# Shaping a nanobody against a tail fiber assembly protein

The target was a tail fiber assembly protein from Enterobacteriaceae.

Target sequence: MNRYLYDAITNAFYPFASKARYLEAGSWPANGVDVDEETYEEFKNPPAGKVRAPDSEGNPSWVDIPPVPNEYLRKAALSMLSNIYQDDIEKLNRAWLAAAVNDGVNETTKKDAVLVQINARKSQYATDRAAIIAQYP

Starting nanobody, numbered sequentially along the chain: QVQLQESGGGLVQAGGSLRLSCAASGYPISYYIMAWYRQAPGKEREFVAAITITGTTYYADSVKGRFTISRDNAKNTVYLQMNSLKPEDTAVYYCAAGDVATDDGIQYWGQGTQVTVSS

Predicted complex (target, then binder):
């Protein structure tokens, strides 16, 4: 039967089984609440939409996850989009180069076909980027 | 991930006041427990004050009634108002943060700002 100390200042659990090690290192919390293993396991596994935070008495409790500001959501979505776009364009650039180096009679036709794909991908990127900006103003 | 930068330190006469600021960047502080620690020359770093994501505050006994921690999540900034300063408050003050989604406690530290209290 394992017991834990919950420290409101660090929002963390410290096993009593390891207390001697923490005391030797000078890092055992000076104040905290003794909790049982069932409470520890409950508060290590947050329900959807919740995170652990101390209540006014220093006990573990569930609070709503704060909303993420649109600025951060927009940056994350644009970064993901940019990475996918760069990978796609690199593949198309290699295809254009292969057409340019290895084709005889049909070289211009094959290069032109890849160029159409490149231009379509650029247009799609611009559309997707505008949509993300509109979704997270 | 979050980066912390302290400001507002300096030289002040005993009995005076000083306000420290901690500007955070890279991620919203609404996800972090925010704290101030201090380290005087020849001493170990010690806890000063903390504020949770719900606004509950904690203070070291040595600063209770004189220091006030606050947070402004909209400005991504944490403050330490220090009143009735004593020479014993002389130290480098560090802003610190702990991600509430982990069990690792305080994980992020600023570079520190010097506070010197003269008699």
């Amino acid at each position: 039967m394992n017991r834990y100390l919950y420290d409101a200042i660090t929002n963390a659990f410290y096993p009593f089984a390891s207390k001697a090690r923490y005391l030797e290192a000078g890092s055992w919390p000076a104040n905290g609440v003794d909790v049982d293993e069932e409470t520890y396991e409950e508060f290590k596994n947050p329900p959807a939409g919740k995170v652990r935070a101390p209540d006014s008495e220093g006990n573990p409790s569930w609070v709503d996850i704060p909303p993420v500001p649109n600025e951060y959501l927009r940056k994350a979505a644009l970064s993901m989009l940019s990475n996918i776009y760069q990978d796609d364009i690199e593949k198309l650039n290699r295809a254009w180069l292969a057409a340019a180096v290895n084709d005889g009679v049909n070289e211009t036709t094959k290069k032109d076909a890849v160029l159409v794909q490149i231009n379509a991908r650029k247009s799609q990127y611009a559309t997707d980027r505008a949509a993300i900006i509109a979704q997270y103003p | 991930q979050v980066q912390l930068q302290e400001s507002g330190g300096g030289l002040v006469q005993a009995g005076g006041s000083l306000r420290l600021s901690c500007a955070a960047s890279g991620y919203p502080i609404s996800y972090y427990i925010m704290a101030w620690y201090r380290q005087a020359p020849g001493k170990e770093r010690e806890f000063v004050a903390a504020i949770t994501i719900t606004g509950t505050t904690y203070y070291a006994d040595s600063v209770k009634g004189r220091f006030t921690i606050s947070r402004d999540n909209a400005k991504n900034t944490v403050y330490l108002q220090m009143n009735s300063l004593k020479p014993e408050d002389t130290a480098v003050y560090y802003c610190a943060a702990g991600d509430v989604a982990t069990d690792d406690g305080i994980q992020y530290w600023g570079q520190g700002t010097q506070v010197t209290v003269s008699s």

All structures and binding changes described here were computed, and none was measured at the bench.

## CDR3 and the CDR2 surface

Round 1 combined T102L and G105T, and predicted affinity turned out lower than at the start. In CDR3, Thr102 had only grazed target Asn11 and Arg52, and Gly105 target Thr10 and Ala12. The variant could not be placed reliably, so its contacts offered no explanation, and both substitutions were dropped.

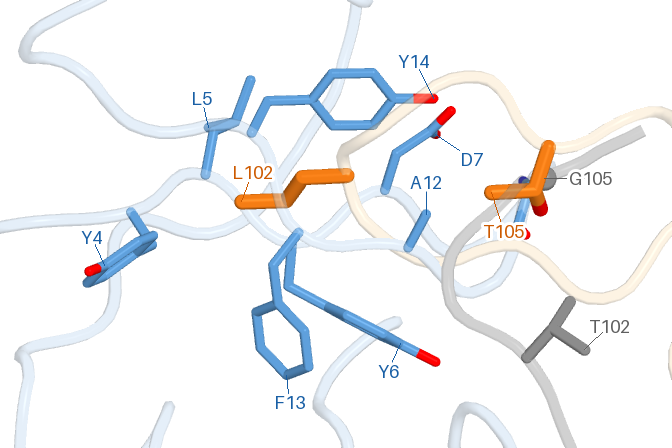
T102L and G105T overlaid on the earlier pose near target Thr10, Ala12 and Phe13, with old side chains gray, new ones orange and target residues blue. Here and below, any dashes link polar atoms that lie close in one sampled model; the description keeps to bonds found in a majority of the models.

In round 2, the T52S and Y58F variant was predicted to engage the target far more strongly than the starting design did. Ser52 lay against target Pro54, as threonine had. Binder Tyr58 had rested on target Ala8 and Ile9, whereas Phe58 met Ala8, Pro54 and Gly58. Losing the hydroxyl may have let the ring settle into this largely nonpolar patch, though neither substitution was tested alone. Both were kept.

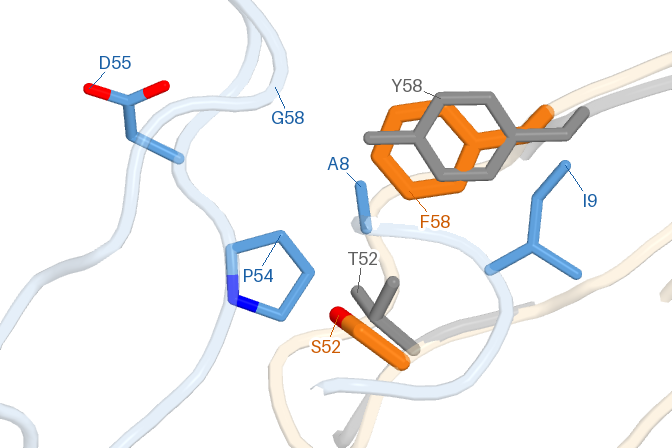
Y58F and T52S beside target Ala8, Ile9, Pro54 and Gly58.

With Y27S and S52R in round 3, modelled affinity seemed far below that of the best design so far. Binder Tyr27 had brushed target Tyr72, and Ser52 had sat against target Pro54. No dependable pose emerged. Arginine may have been too bulky for a site that accepted serine and threonine, but the lost ring could also have mattered.

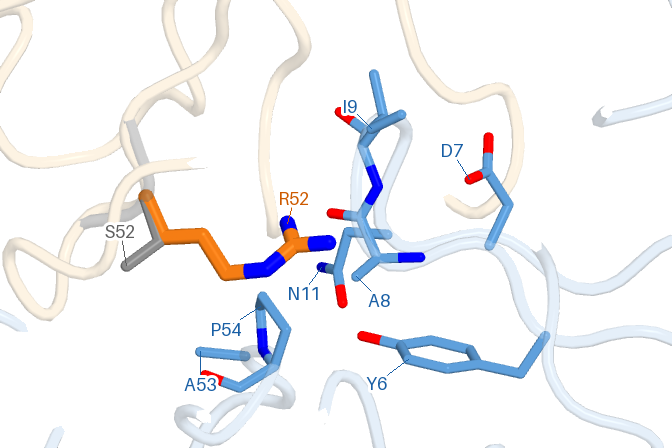
S52R on the earlier pose, near target Ile9, Asn11 and Pro54.

Predicted affinity following S30V and I53W in round 4 fell sharply. Binder Ser30 had skimmed target Pro66, Pro67 and Pro69, while Ile53 had nestled against target Ala53, Val63 and Pro66. That nonpolar surface plausibly suited an aliphatic side chain better than a large indole, although the variant's placement was too uncertain to tell.

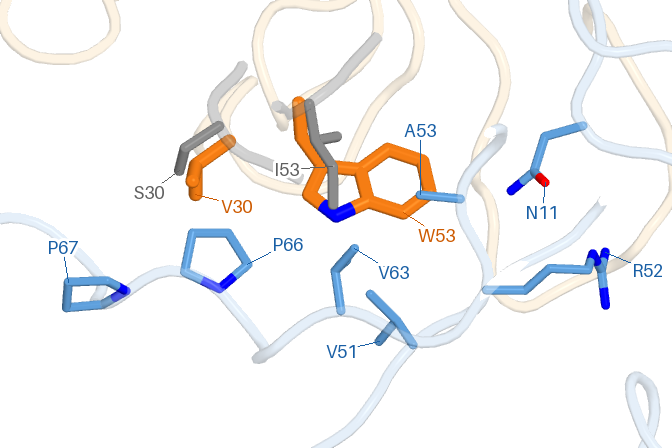
I53W and S30V with target Ala53, Val63, Pro66 and Pro67.

The T54H and G105S variant of round 5 bound far less strongly in the prediction than the best design so far. Binder Thr54 had leaned on target Val63, with Gly105 just reaching target Thr10 and Ala12. Both replacements added bulk, but without a trustworthy pose, crowding remained a guess.

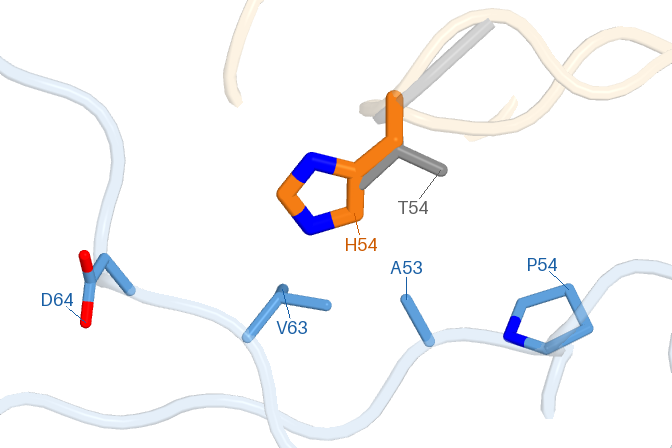
T54H on the earlier pose, beside target Pro54, Val63 and Asp64.

Round 6 paired A50F with T102L, and computed affinity appeared much lower. Binder Ala50 had been in contact with target Ile9, and Thr102 had lightly touched target Arg52. The variant found no convincing position. Where a methyl group already reached the target, there may have been no room for a phenyl ring, though the leucine could share the blame.

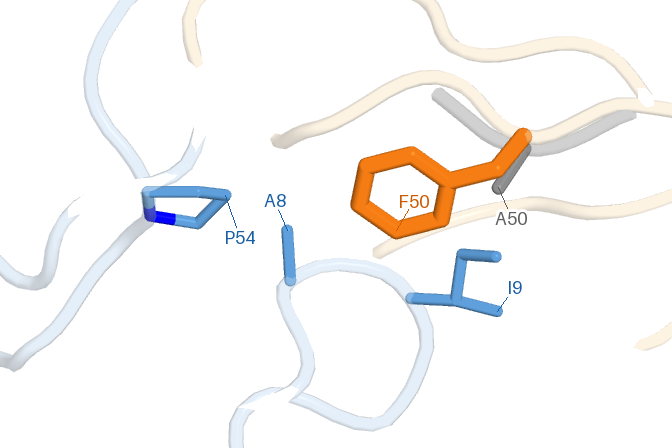
A50F with target Ala8, Ile9 and Pro54.

After T54I and F58R in round 7, predicted affinity turned out far lower. Ile54 preserved the threonine's contact with target Val63, but Arg58 held only target Ala8, giving up Pro54 and Gly58. A flexible, charged side chain probably covered this patch less well than the ring had, although its effect was not isolated.

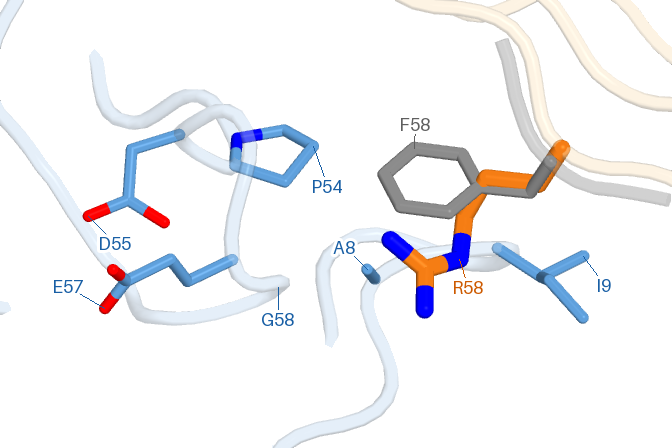
F58R among target Ala8, Pro54, Asp55 and Gly58.

In round 8, the S30A and S52D variant was expected to engage the target much more weakly than the best design so far. Binder Ser30 had made only glancing contact around target Pro66, whereas Ser52 had lain directly on target Pro54. Burying a carboxylate against proline would be costly, but there was no reliable structure to confirm that reading.

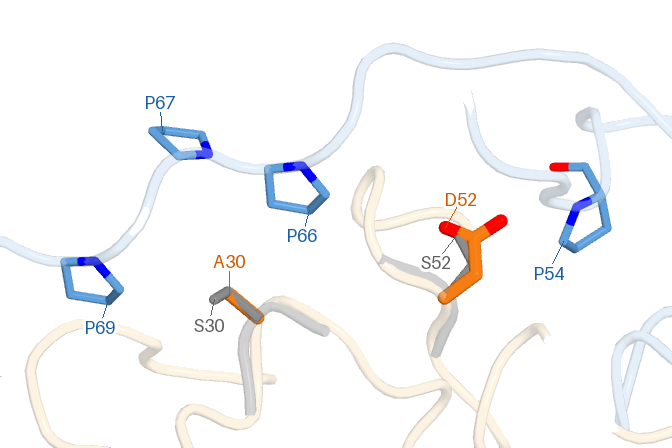
S30A and S52D on the earlier pose, with target Pro54, Pro66, Pro67 and Pro69.

## CDR3 and the target strands around Phe13 and Arg52

Round 9 brought Y27F and D103S, and modelled affinity seemed far lower. Binder Asp103 had formed salt bridges with target Lys44 and Arg52, while Tyr27 had only a marginal contact with target Tyr72. Serine may have been too short to offer anything in place of those bridges, but the new contacts could not be assigned.

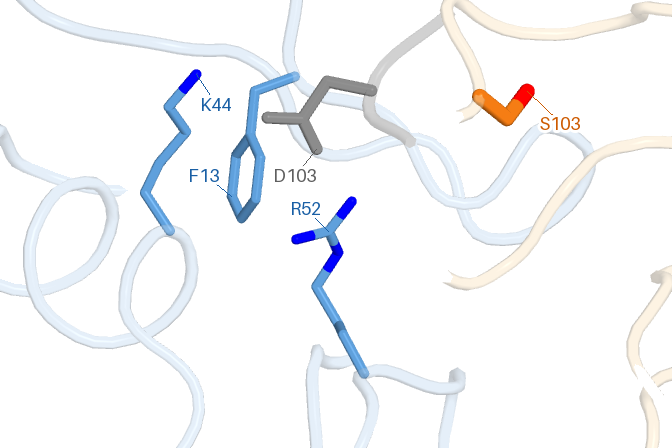
D103S on the earlier pose, near target Phe13, Lys44 and Arg52.

Predicted affinity following V100S in round 10 was about unchanged. Binder Val100 had packed against target Val51, and serine merely brushed that residue along with Asn11 and Arg52. The hydrophobic contact apparently contributed little, and with no clear gain, valine stayed.

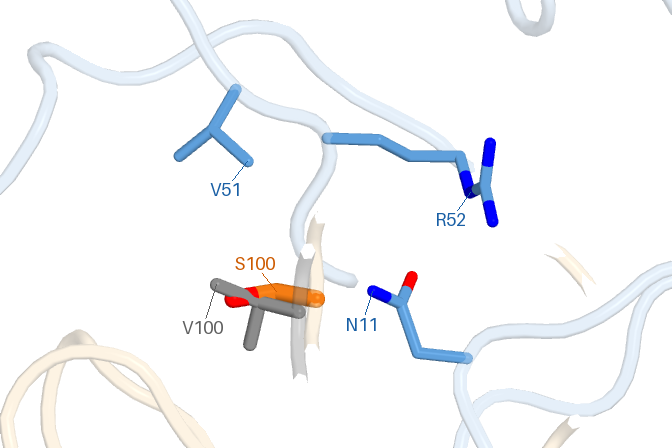
V100S beside target Asn11, Val51 and Arg52.

The D103E variant of round 11 was computed to bind far less strongly than the best design so far. Glutamate retained the charge that had paired with target Lys44 and Arg52, yet the complex no longer had a well-defined arrangement. Charge alone was evidently insufficient, and the extra methylene may have spoiled the fit.

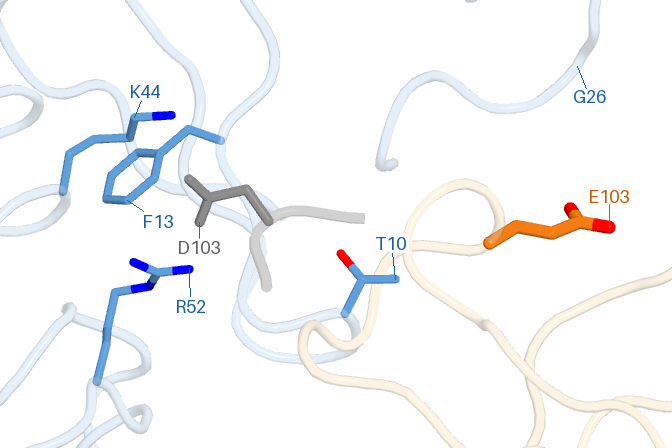
D103E on the earlier pose, with target Phe13, Lys44 and Arg52.

With I33V and D103N in round 12, predicted affinity appeared higher, and both were carried forward. Asn103 gave up the salt bridges, settled against target Ala12 and Phe13, and hydrogen-bonded to the Phe13 backbone. Binder Ile33 had rested on target Asn11, whereas valine only grazed Ile9 and Asn11. Elsewhere, binder Thr102 gained a backbone hydrogen bond to target Arg52, and Phe58 reached target Ile9. A neutral amide of aspartate's length seemed well suited to the strand backbone, though the valine's share was unknown.

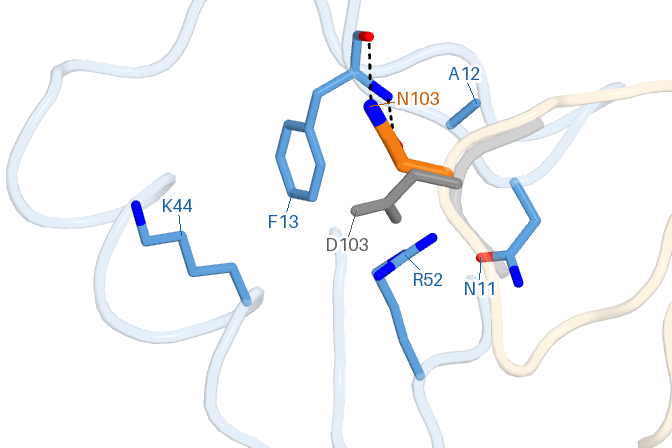
D103N among target Ala12, Phe13, Lys44 and Arg52.

Following T54R and G105P in round 13, computed affinity dropped steeply. Binder Thr54 had lain against target Val63, and Gly105 had skirted target Thr10, Ala12 and Tyr14. The variant gave no credible pose. A long cation is a poor partner for valine, and proline restricts a loop that glycine leaves free, so either could have been responsible.

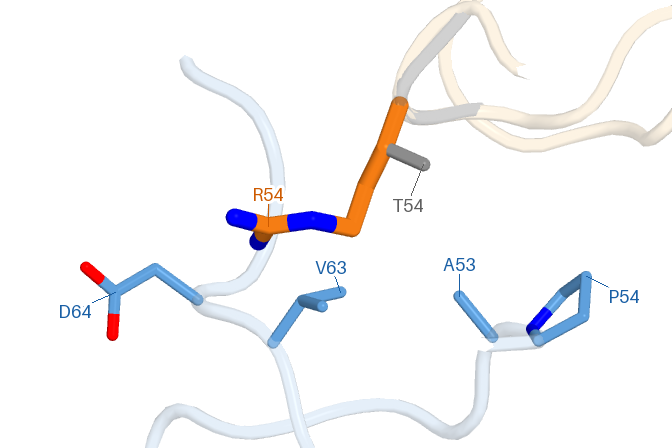
T54R on the earlier pose, near target Ala53, Val63 and Asp64.

## CDR1 and CDR2 along the target's prolines

In round 14, the S30W and I106N variant was predicted to engage the target about as strongly as the best design so far, and was not kept. Ser30 had contacted target Pro66, while tryptophan spread over Val68, Pro69 and Tyr72. Asn106 lost the isoleucine's hold on target Thr10. Binder Val33 and Ala50 gained packing on target Ile9, and Val33 on Pro54 too. However, binder Pro28 left target Pro69 and Tyr72, and Tyr31 lost its hydrogen bond to the target Pro66 backbone. Gains and losses may simply have cancelled.

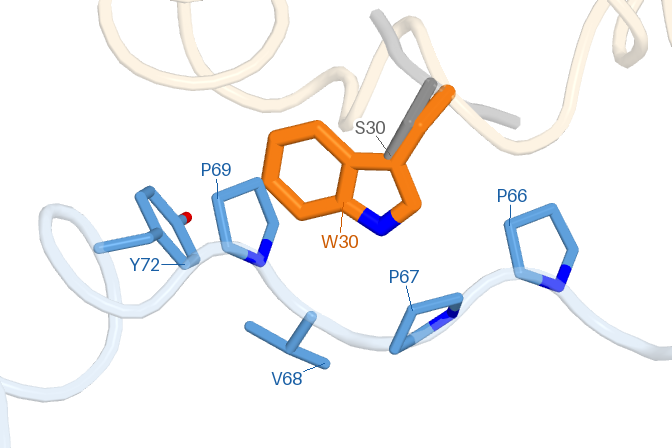
S30W alongside target Pro66, Val68, Pro69 and Tyr72.

Round 15 tried T56L alone, and modelled affinity seemed higher. Binder Thr56 had scarcely reached target Pro54, but leucine lay against both Pro54 and Ser56 of the target. The longer nonpolar side chain probably closed a gap there, and it was retained.

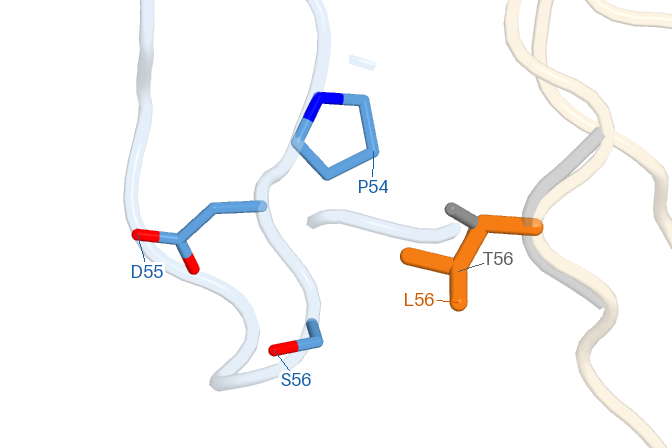
T56L with target Pro54, Asp55 and Ser56.

Predicted affinity after S30I and I53V in round 16 turned out much the same, so neither was adopted. Ile30 firmed up the serine's light contact with target Pro66. Val53, however, only skimmed target Ala53 and Val63, and both it and binder Tyr31 lost their packing on Pro66. One substitution may have offset the other.

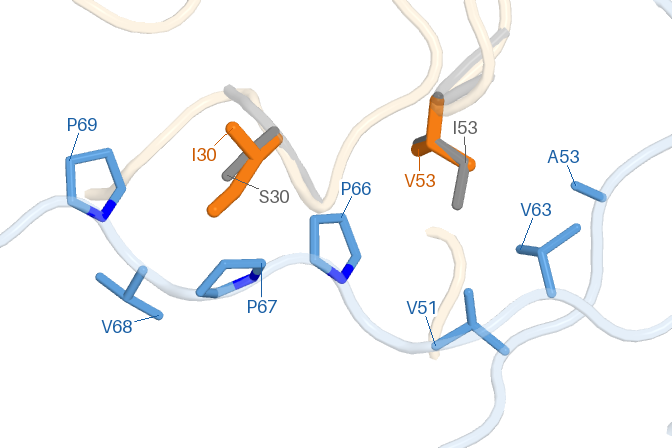
I53V and S30I near target Ala53, Val63, Pro66 and Pro69.

## The target loop at Ala8 and Ile9

The V33Q and I106Y variant of round 17 was predicted to bind more strongly than the best design so far, and replaced it. Val33 had only brushed this loop, whereas Gln33 hydrogen-bonded to the backbone of target Ala8 and Ile9. Tyr106 kept the isoleucine's contact with target Thr10, and added packing on Ile9 and a hydrogen bond to its backbone. Both side chains plausibly satisfied exposed peptide groups, though their contributions could not be separated. Meanwhile, binder Leu56 shifted from target Pro54 to Asp55, Pro28 gained target Val68, and Tyr31 lost its hydrogen bond to target Pro66.

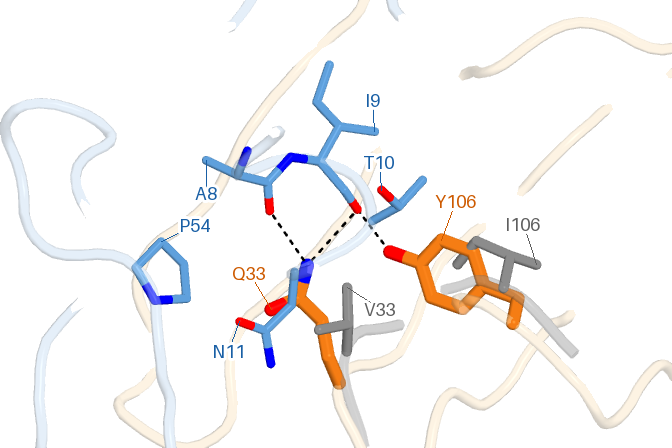
V33Q and I106Y around target Ala8, Ile9, Thr10 and Asn11.

With F58V in round 18, computed affinity appeared lower, and phenylalanine stayed. The ring had spanned target Ala8 and Pro54, while valine reached only Ile9, probably being too short to bridge the two segments. Contacts also shifted farther away. Among them, binder Tyr31 regained its bond to target Pro66 and Asp104 met target Ala12, but Thr102 lost its backbone bond to target Arg52 and Asn76 left target Tyr72.

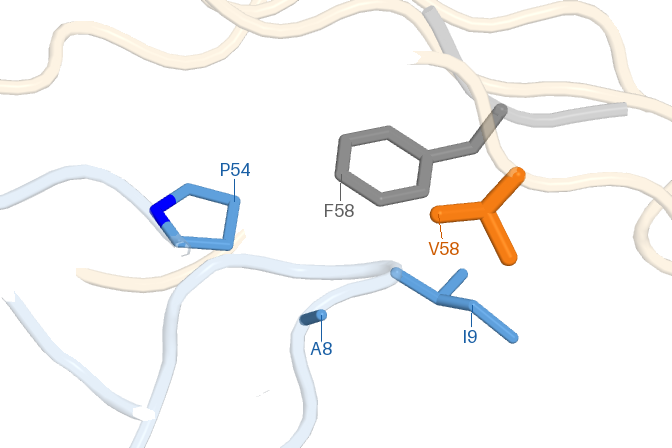
F58V beside target Ala8, Ile9 and Pro54.

## The interface as a whole

The best design overall came from round 17 and carried I33Q, T52S, T56L, Y58F, D103N and I106Y relative to the start. Its interface was modelled with confidence, and its predicted binding was far stronger than the starting nanobody's.

Final sequence: QVQLQESGGGLVQAGGSLRLSCAASGYPISYYQMAWYRQAPGKEREFVAAISITGLTFYADSVKGRFTISRDNAKNTVYLQMNSLKPEDTAVYYCAAGDVATNDGYQYWGQGTQVTVSS

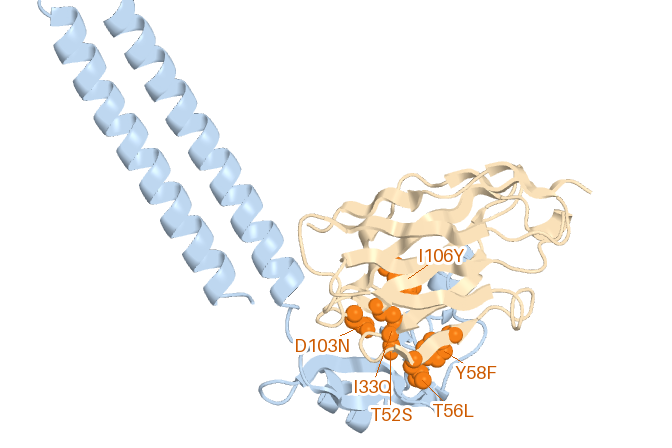
The whole final complex, with the target pale blue, the binder pale orange and side chains that differ from the start as orange spheres.

The predictions favored a binder that offered neutral hydrogen-bonding groups to the target's backbone: Gln33 and Tyr106 at the loop around target Ile9, and Asn103 at target Phe13. In CDR2 they favored closely fitted packing, with Phe58 spanning target Ala8 and Pro54, a small Ser52 on that proline, Leu56 reaching target Asp55 and Ser56, and moderately sized Ile53 and Thr54 on target Val63. Binder Pro28 and Tyr31 covered the stretch from target Ile65 to Tyr72. Single substitutions directly supported leucine over threonine at binder position 56 and phenylalanine over valine at 58, while most other preferences rested on pairs.

The predictions argued against glutamate at binder position 103 and, less certainly, against serine there, large rings at 50 or 53, charge at 52 or 58, and bigger residues at 54 or 105. Salt bridges to target Lys44 and Arg52 appeared dispensable when backbone hydrogen bonds and packing took their place.